# Tuning a helical minibinder against hydroxyisourate hydrolase

The target is hydroxyisourate hydrolase from Pseudomonadota, an enzyme of uric acid breakdown.

Target sequence: MATISSHILDSVRGNHAQGIRVDCFRKENADAGAVAPIFSVFADASGRISETVEFDPESDQQFELVFYVAEYFAAFADNVETLQIMPEIVVRVALPEPDTRYHLPLVLSPHSYTLWWSGVPSI

The starting binder, 67 residues long: SPYAKQVAIVEHVERATAESEEKLKAAKAELARRGELSKEAVRAAQERLDDEVSERVLPHLRELRQQ

Backbone model:
Amino acid sequence: MATISSHILDSVRGNHAQGIRVDCFRKENADAGAVAPIFSVFADASGRISETVEFDPESDQQFELVFYVAEYFAAFADNVETLQIMPEIVVRVALPEPDTRYHLPLVLSPHSYTLWWSGVPSI
Amino acid sequence: SPYAKQVAIVEHVERATAESEEKLKAAKAELARRGELSKEAVRAAQERLDDEVSERVLPHLRELRQQ
């Protein structure tokens, strides 16, 4: 078992991205279209998600996280909607170690994002 | 400009991450000095520091928004 966590921040509103939807798929299932995600959650009031995924030593432990950016911003009627060409952000990650939390914070707007992994690589 | 704000966000994240790496190094040294160094203790320290980095970004976003 490994943990995928994030803290999603809305740079337009200067707040947590509460309610943004995040899906996770195994990489091998990402192109299938009909396969349910491993998890599908909405970020909590602090803009956070924390979900476990099964570690399968027989696979390469690759996943895709999908952050539904356009869906999130569309919920705010007080913003002038502009052209949106990044409806979702898809991040492929490899999670080599079990029993580890992989924290992937995201700062986003309709036109840009910054995602990073909080870990310190060995050497 | 929107590019200047994005650059400022990236620079803040890079600085906060570098500080977190130094804090983890110090935390490991303190744990070792106290005889409490373990995989679990290091992992807990890392998780706390990771949370702290993203928490520190929010007030910076609010500051940039006011500019």

The site is a stretch of β-strands and their neighbouring loops. The target offers nonpolar surface at L9, P105, V107 and W116, histidines at H7 and H103, positive charge at R48 and R101, and hydroxyl groups at S112 and T114. The binder meets it with two helices, the second making most of the contacts.

Every structure and binding outcome here is a computational prediction, with nothing measured. Each variant is built on the best design so far, the incumbent, and compared with it.

## I9K and E47A

In the starting design, binder I9 on helix 1 rests against target V107. Binder E47 on helix 2 lies against target R101 and hydrogen-bonds to it through the backbone. The predicted interaction of the double variant loses a great deal of strength against the incumbent.

No reliable bound arrangement emerges, so there are no new contacts to inspect. One swap charges a nonpolar contact and the other removes an acid beside an arginine, and this variant cannot separate their effects. Both are dropped.

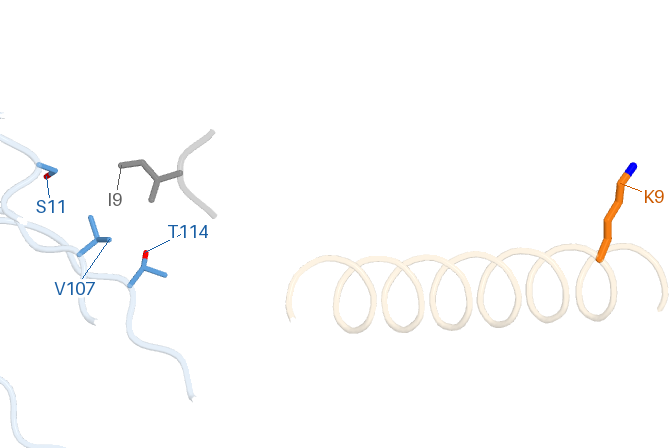
Binder swap I9K, laid onto the earlier design's pose, with the old side chain in gray, the new one in orange and target S11, V107 and T114 in blue. Only one of the repeated predictions is pictured each time, with dashes for its possible hydrogen bonds; some don't hold up in repeat predictions, and the text doesn't count them.

## I9K alone

Here binder E47 stays, and only the isoleucine facing target V107 changes. So, I9K versus the incumbent: the variant is predicted to bind far more weakly.

Again the binder cannot be placed with confidence, so this swap is enough to do the damage. The likely reason is that lysine must shed water to sit against a valine, which offers its charge nothing in return. The starting design stays.

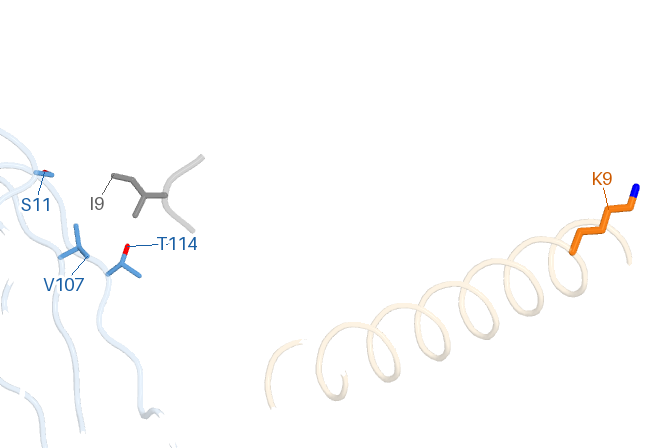
I9K overlaid on the earlier pose, beside target S11, V107 and T114.

## Q6K, E47K, V53E and E55R

Binder Q6 hydrogen-bonds to target S112 and T114, E47 contacts target R101, V53 leans on target W116, and E55 forms a salt bridge with target R48. With these swaps, the prediction is that the binder holds the target far less avidly.

There is no trustworthy pose to read. Positive charges facing arginines and an acid facing a tryptophan are all plausible liabilities, but no single swap can be blamed, and none is kept.

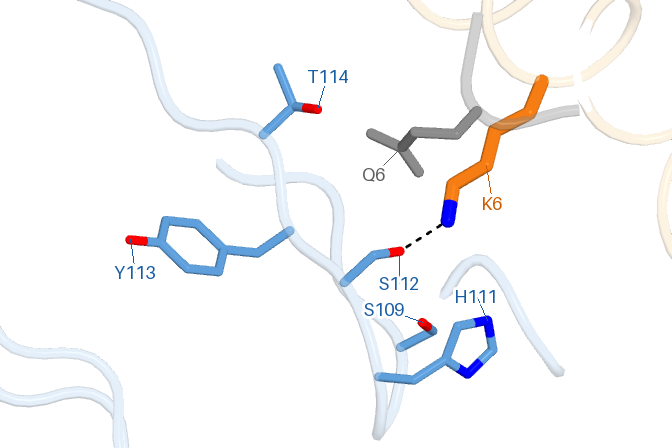
Q6K with target S109, H111, S112, Y113 and T114.

## L24I and R62M

Binder L24 on helix 1 only grazes target V120. Binder R62, late in helix 2, lies against target G14 and hydrogen-bonds to its backbone and to target N15. Consider this pair of swaps, which worsens predicted binding.

The modelled complex is too uncertain to show contacts. Methionine cannot donate arginine's hydrogen bonds, which may explain the loss, though the β-branched isoleucine could also disturb its helix. The incumbent is unchanged.

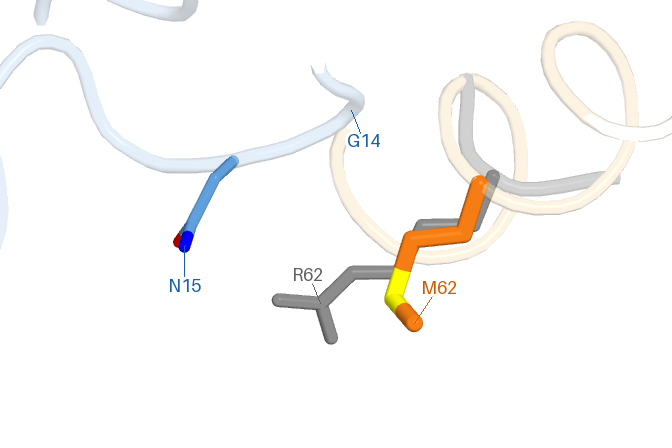
R62M next to target G14 and N15.

## E55A

Binder E55 on helix 2 forms a salt bridge with target R48, as does binder D51. With E55A, the binder is expected to bind more tightly, and this variant becomes the incumbent.

A55 only brushes target H7 and R48, while binder R65 gains a hydrogen bond to the backbone of target R13. These contacts do not clearly explain the gain. Perhaps the old salt bridge is worth little, and alanine's preference for helices steadies the binding face.

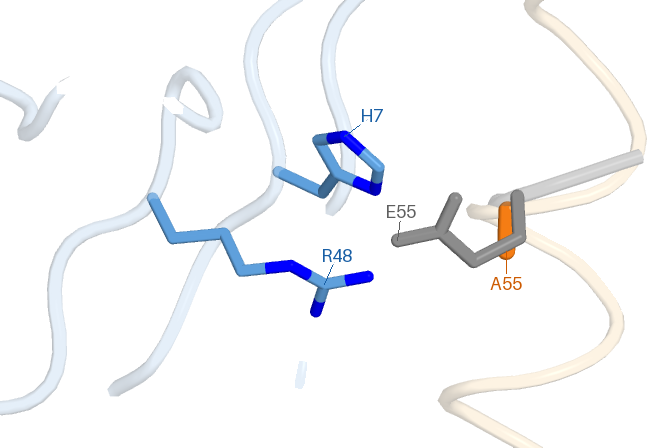
E55A with target H7 and R48.

## K25E, R43Q, S54E and R65A

Binder K25 has no lasting target contact, while R43 and R65 hydrogen-bond to the target backbone at D99 and R13, respectively. Binder S54 hydrogen-bonds to target H7 and H103 and sits against H7 and P105. When these swaps are introduced into the incumbent, computed binding improves, and all four carry forward.

E54 keeps the serine's contacts, adds packing against target H103 and forms a salt bridge with target R48. Binder Q43 and A65 make only glancing contact, and E25 makes none that persists. Elsewhere, binder T17 meets target W116, L37 meets target I123, and K39 bonds to the backbone of target P98. Binder V53 and V57 leave W116, and D51 loses its bridge to target R101.

Glutamate's reach across the histidines to the arginine is an attractive explanation, but the credit belongs to the set.

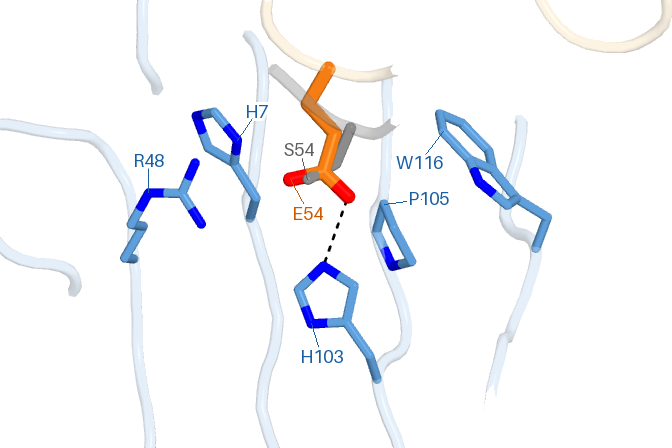
S54E among target H7, R48, H103, P105 and W116.

## K5F and D50Q

Binder K5 hardly reaches target S11. Binder D50 forms a salt bridge with target R101, rests on H103 and hydrogen-bonds to S118. The modelled interaction of this variant is far weaker than the incumbent's, so it is set aside.

F5 now lies against S11. Q50 still touches H103 and S118, but has only a hydrogen bond to R101 in place of the salt bridge. Binder T17 also comes off target W116. Losing the charge at position 50 is a plausible cause, though the bulky phenylalanine could be shifting helix 1.

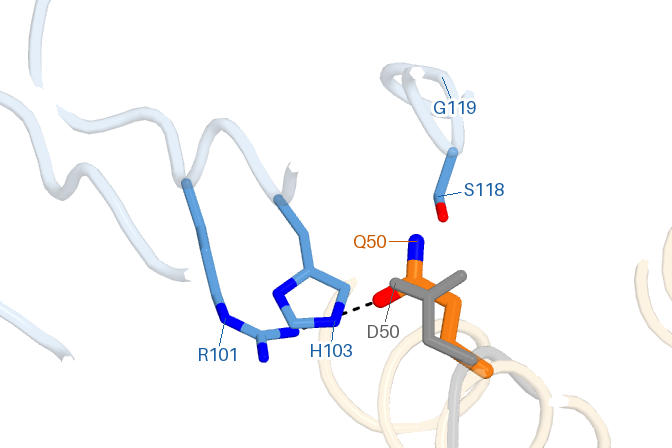
D50Q with target R101, H103, S118 and G119.

## Q46R

Binder Q46 on helix 2 lies against S118 and V120 in the target's C-terminal loop. Set Q46R against the incumbent, and the two are predicted to bind about the same.

The arginine touches target S118 and P121, and binder K28 reaches target I123, but binder K39 loses its hydrogen bonds to target P98 and T100. These changes may simply cancel. The incumbent keeps Q46.

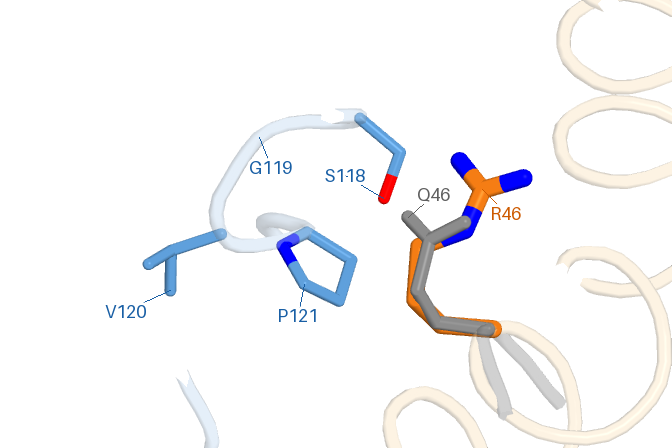
Q46R alongside target S118, G119, V120 and P121.

## E47T

In the incumbent, binder E47 lies along target R101 and forms a salt bridge with it. With E47T, the binder may well bind much as before, going by the prediction.

Threonine stays against R101 and hydrogen-bonds to it. The charge at 47 seems dispensable, possibly because binder D50 already pairs with that arginine. The swap is not adopted.

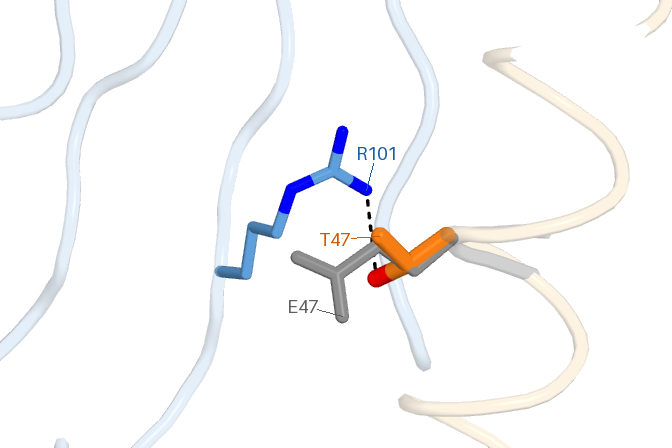
E47T beside target R101.

## L37G and E54D

Binder L37, in the loop between the helices, touches target I123, while binder E54 engages target H7, R48, H103 and P105. Consider shortening both side chains, which sharply worsens modelled binding.

G37 has no stable target contact. D54 holds on to H7 and R48 but loses H103 and P105, and helix 1 loses packing at target S112 and W116. Aspartate, one methylene shorter, may be unable to span the patch, although this variant alone cannot rule out the glycine. The incumbent stands.

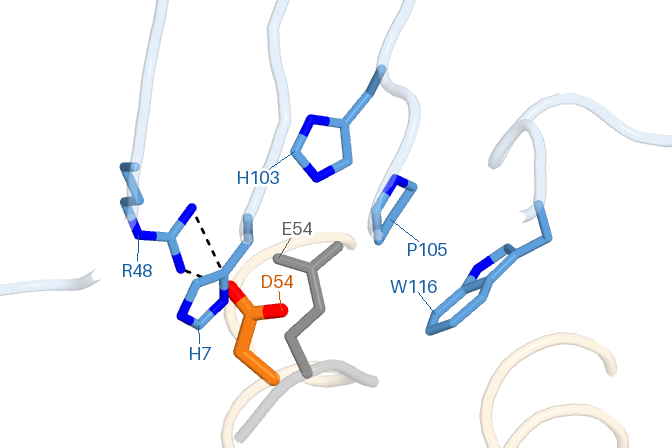
E54D with target H7, R48, H103, P105 and W116.

## K39P, Q43R, E54S and A65R

Binder K39 hydrogen-bonds to target T100 and the backbone of P98. The other swaps restore starting residues, replacing the lightly engaged Q43 and A65 and the E54 that spans the target's histidines and R48. With these four, the binder is expected to bind far less tightly.

No dependable pose results. Serine cannot make the salt bridge, and proline removes lysine's bonding group and may distort the start of helix 2. Either could contribute, and nothing carries forward.

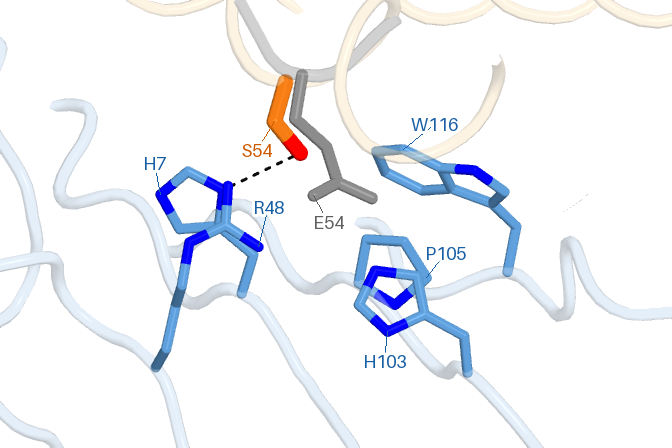
E54S amid target H7, R48, H103, P105 and W116.

## L37G and P59A

Binder L37 rests on target I123, and binder P59 sits within helix 2 without consistently touching the target. When both swaps enter the incumbent, predicted binding improves, making this the new incumbent.

Neither new residue holds a target contact, though binder Q46 gains a hydrogen bond to the backbone of target S118. The benefit may be internal, since alanine restores a helical backbone hydrogen bond that proline cannot donate, and glycine may ease the turn. Because L37G is tolerated here, E54D becomes the likelier culprit in their earlier pairing.

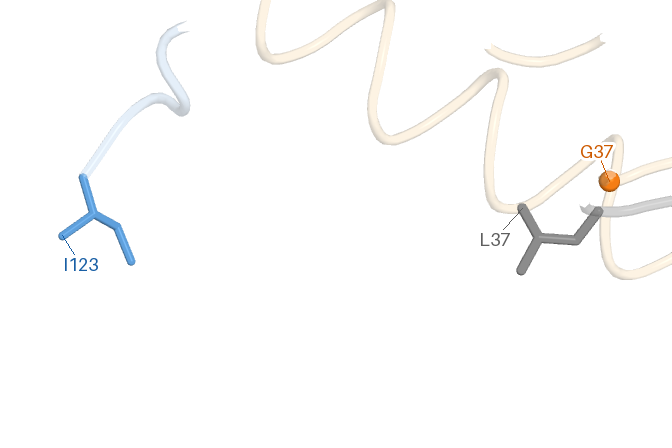
L37G near target I123.

## Q6D, E47D, E54D and L58K

Binder Q6 bonds to target S112 and T114, E47 leans on target R101, E54 occupies the histidine patch, and L58 lies against target N15 and H16. The computed interaction of this variant loses much of its strength against the incumbent, and the swaps are discarded.

D6 bonds to target H111 and S112, leaving T114, and D47 bridges to R101 while binder D50 loses that bridge. D54 gives up target P105 and the hydrogen bond to H7. K58 keeps the leucine's neighbours and adds target L9. Shorter polar side chains and a charge near nonpolar L9 could each be costly.

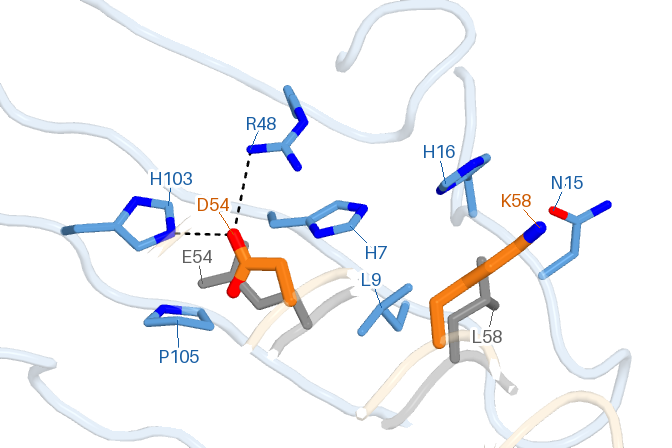
E54D and L58K with target H7, L9, N15, H16, R48, H103 and P105.

## T17V and Q46R

Binder T17 on helix 1 sits against target W116, and Q46 bonds to the backbone of target S118. So, this variant versus the incumbent: predicted binding is about equal.

V17 and R46 preserve those contacts, and R46 adds target P121. Binder K28 bonds to target S122, while K39 trades target T100 for I123. Valine resembles threonine in shape, which suggests that W116 has little need of the hydroxyl. Neither swap is retained.

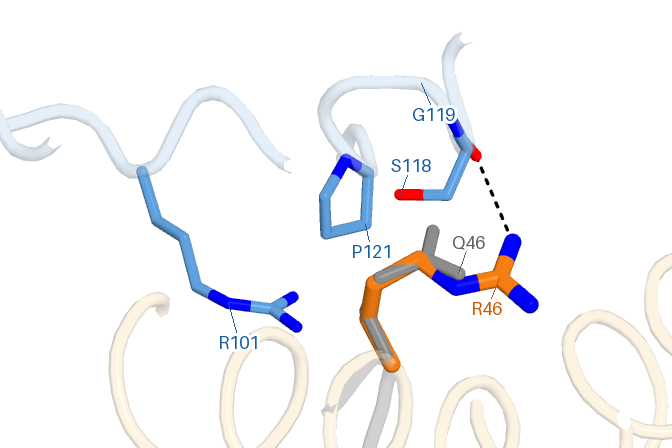
Q46R with target R101, S118, G119 and P121.

## L61M

Binder L61 on helix 2 nestles among target L9, S11 and V107. With L61M, the binder is modelled to bind less avidly, so leucine stays.

Methionine keeps those neighbours and also reaches target D10 and G14, so touching more residues is no guarantee of a better fit. Branched leucine probably fills this spot more snugly, while flexible methionine pays more to be held still.

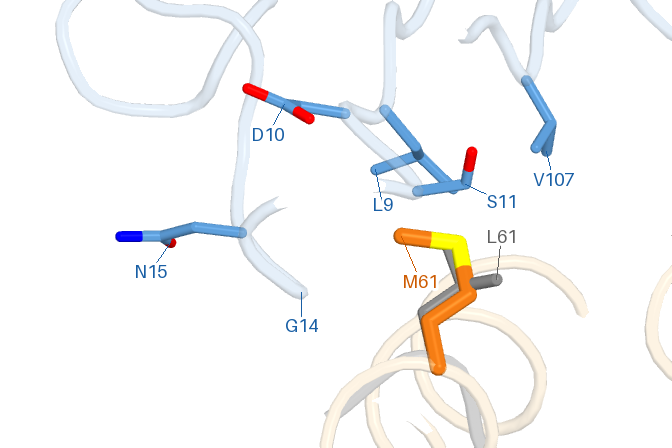
L61M among target L9, D10, S11, G14, N15 and V107.

## E14A and Q46R

Binder E14 on helix 1 has no regular target partner, and Q46 bonds to the backbone of target S118. Consider this combination, which leaves predicted binding roughly where it is.

A14 remains off the interface, and R46 lies against target S118 and P121 without the hydrogen bond. Binder K28 gains a bond to the backbone of target S122, while Q6 loosens its hold on target S112 and T114, and K39 loses target T100. These peripheral contacts appear exchangeable at little cost. The incumbent remains.

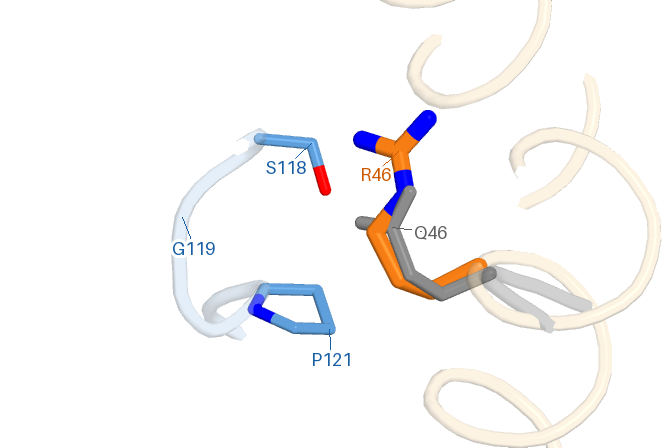
Q46R beside target S118, G119 and P121.

## K39E, Q43A, E47L and E54D

Binder K39 bonds to target T100 and the backbone of D99, Q43 skims that same region, and E47 rests on target R101. Binder E54 contacts target H7, R48, H103 and P105. With these swaps, the binder is expected to bind less tightly, and none is kept.

E39 and A43 merely graze target S122, while L47 stays on R101. D54 bonds to H7 and H103 and touches P105, but loses the R48 salt bridge. Aspartate again seems too short to do everything glutamate does, though reversing the charge near target D99 may also hurt.

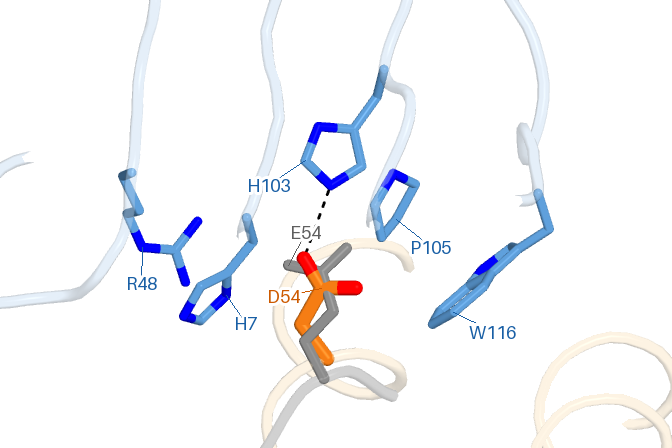
E54D surrounded by target H7, R48, H103, P105 and W116.

## The final design and what the target wants

The best design is the one reached with L37G and P59A. It carries K25E, L37G, R43Q, S54E, E55A, P59A and R65A, is predicted to bind far better than the start, and has a confidently modelled interface.

Final sequence: SPYAKQVAIVEHVERATAESEEKLEAAKAELARRGEGSKEAVQAAQERLDDEVEARVLAHLRELAQQ

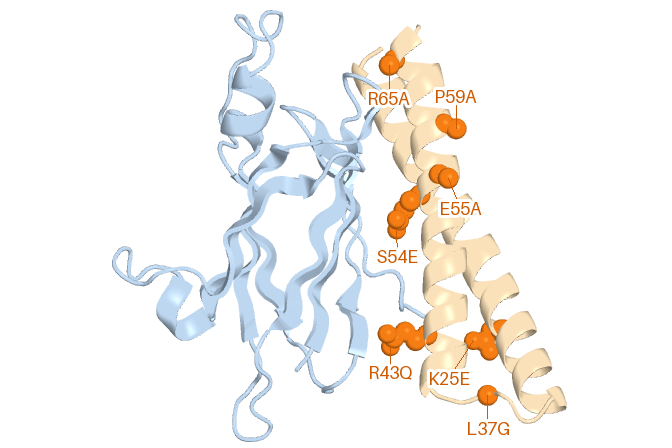
The whole final complex, with the target in pale blue, the binder in pale orange and side chains that differ from the start as orange spheres.

The predictions favor an acidic centre on binder helix 2. D50 pairs with target R101, D51 pairs with target R48, and a full-length glutamate at 54 spans target H7, H103, P105 and R48. Every variant that shortens E54 or neutralizes D50 fares worse, although each also carries other swaps. Placement seems to matter more than total charge, since alanine beats glutamate at 55 and threonine matches it at 47.

Beside that centre, the models favor nonpolar side chains, with binder V57 on target L9, L58 on N15 and H16, and L61 on L9, S11 and V107. Compact residues at binder 13 and 17 cover target W116. Hydrogen-bonding side chains at binder Q6, K39, Q46 and R62 line the rim, and position 46 accepts arginine without clear gain.

The clearest things to avoid are methionine at binder 61 and lysine at 9, even though I9 is not among the final design's main contacts. Positions off the interface also deserve attention, since changing a loop residue and a mid-helix proline together improves predicted binding without either new residue holding the target.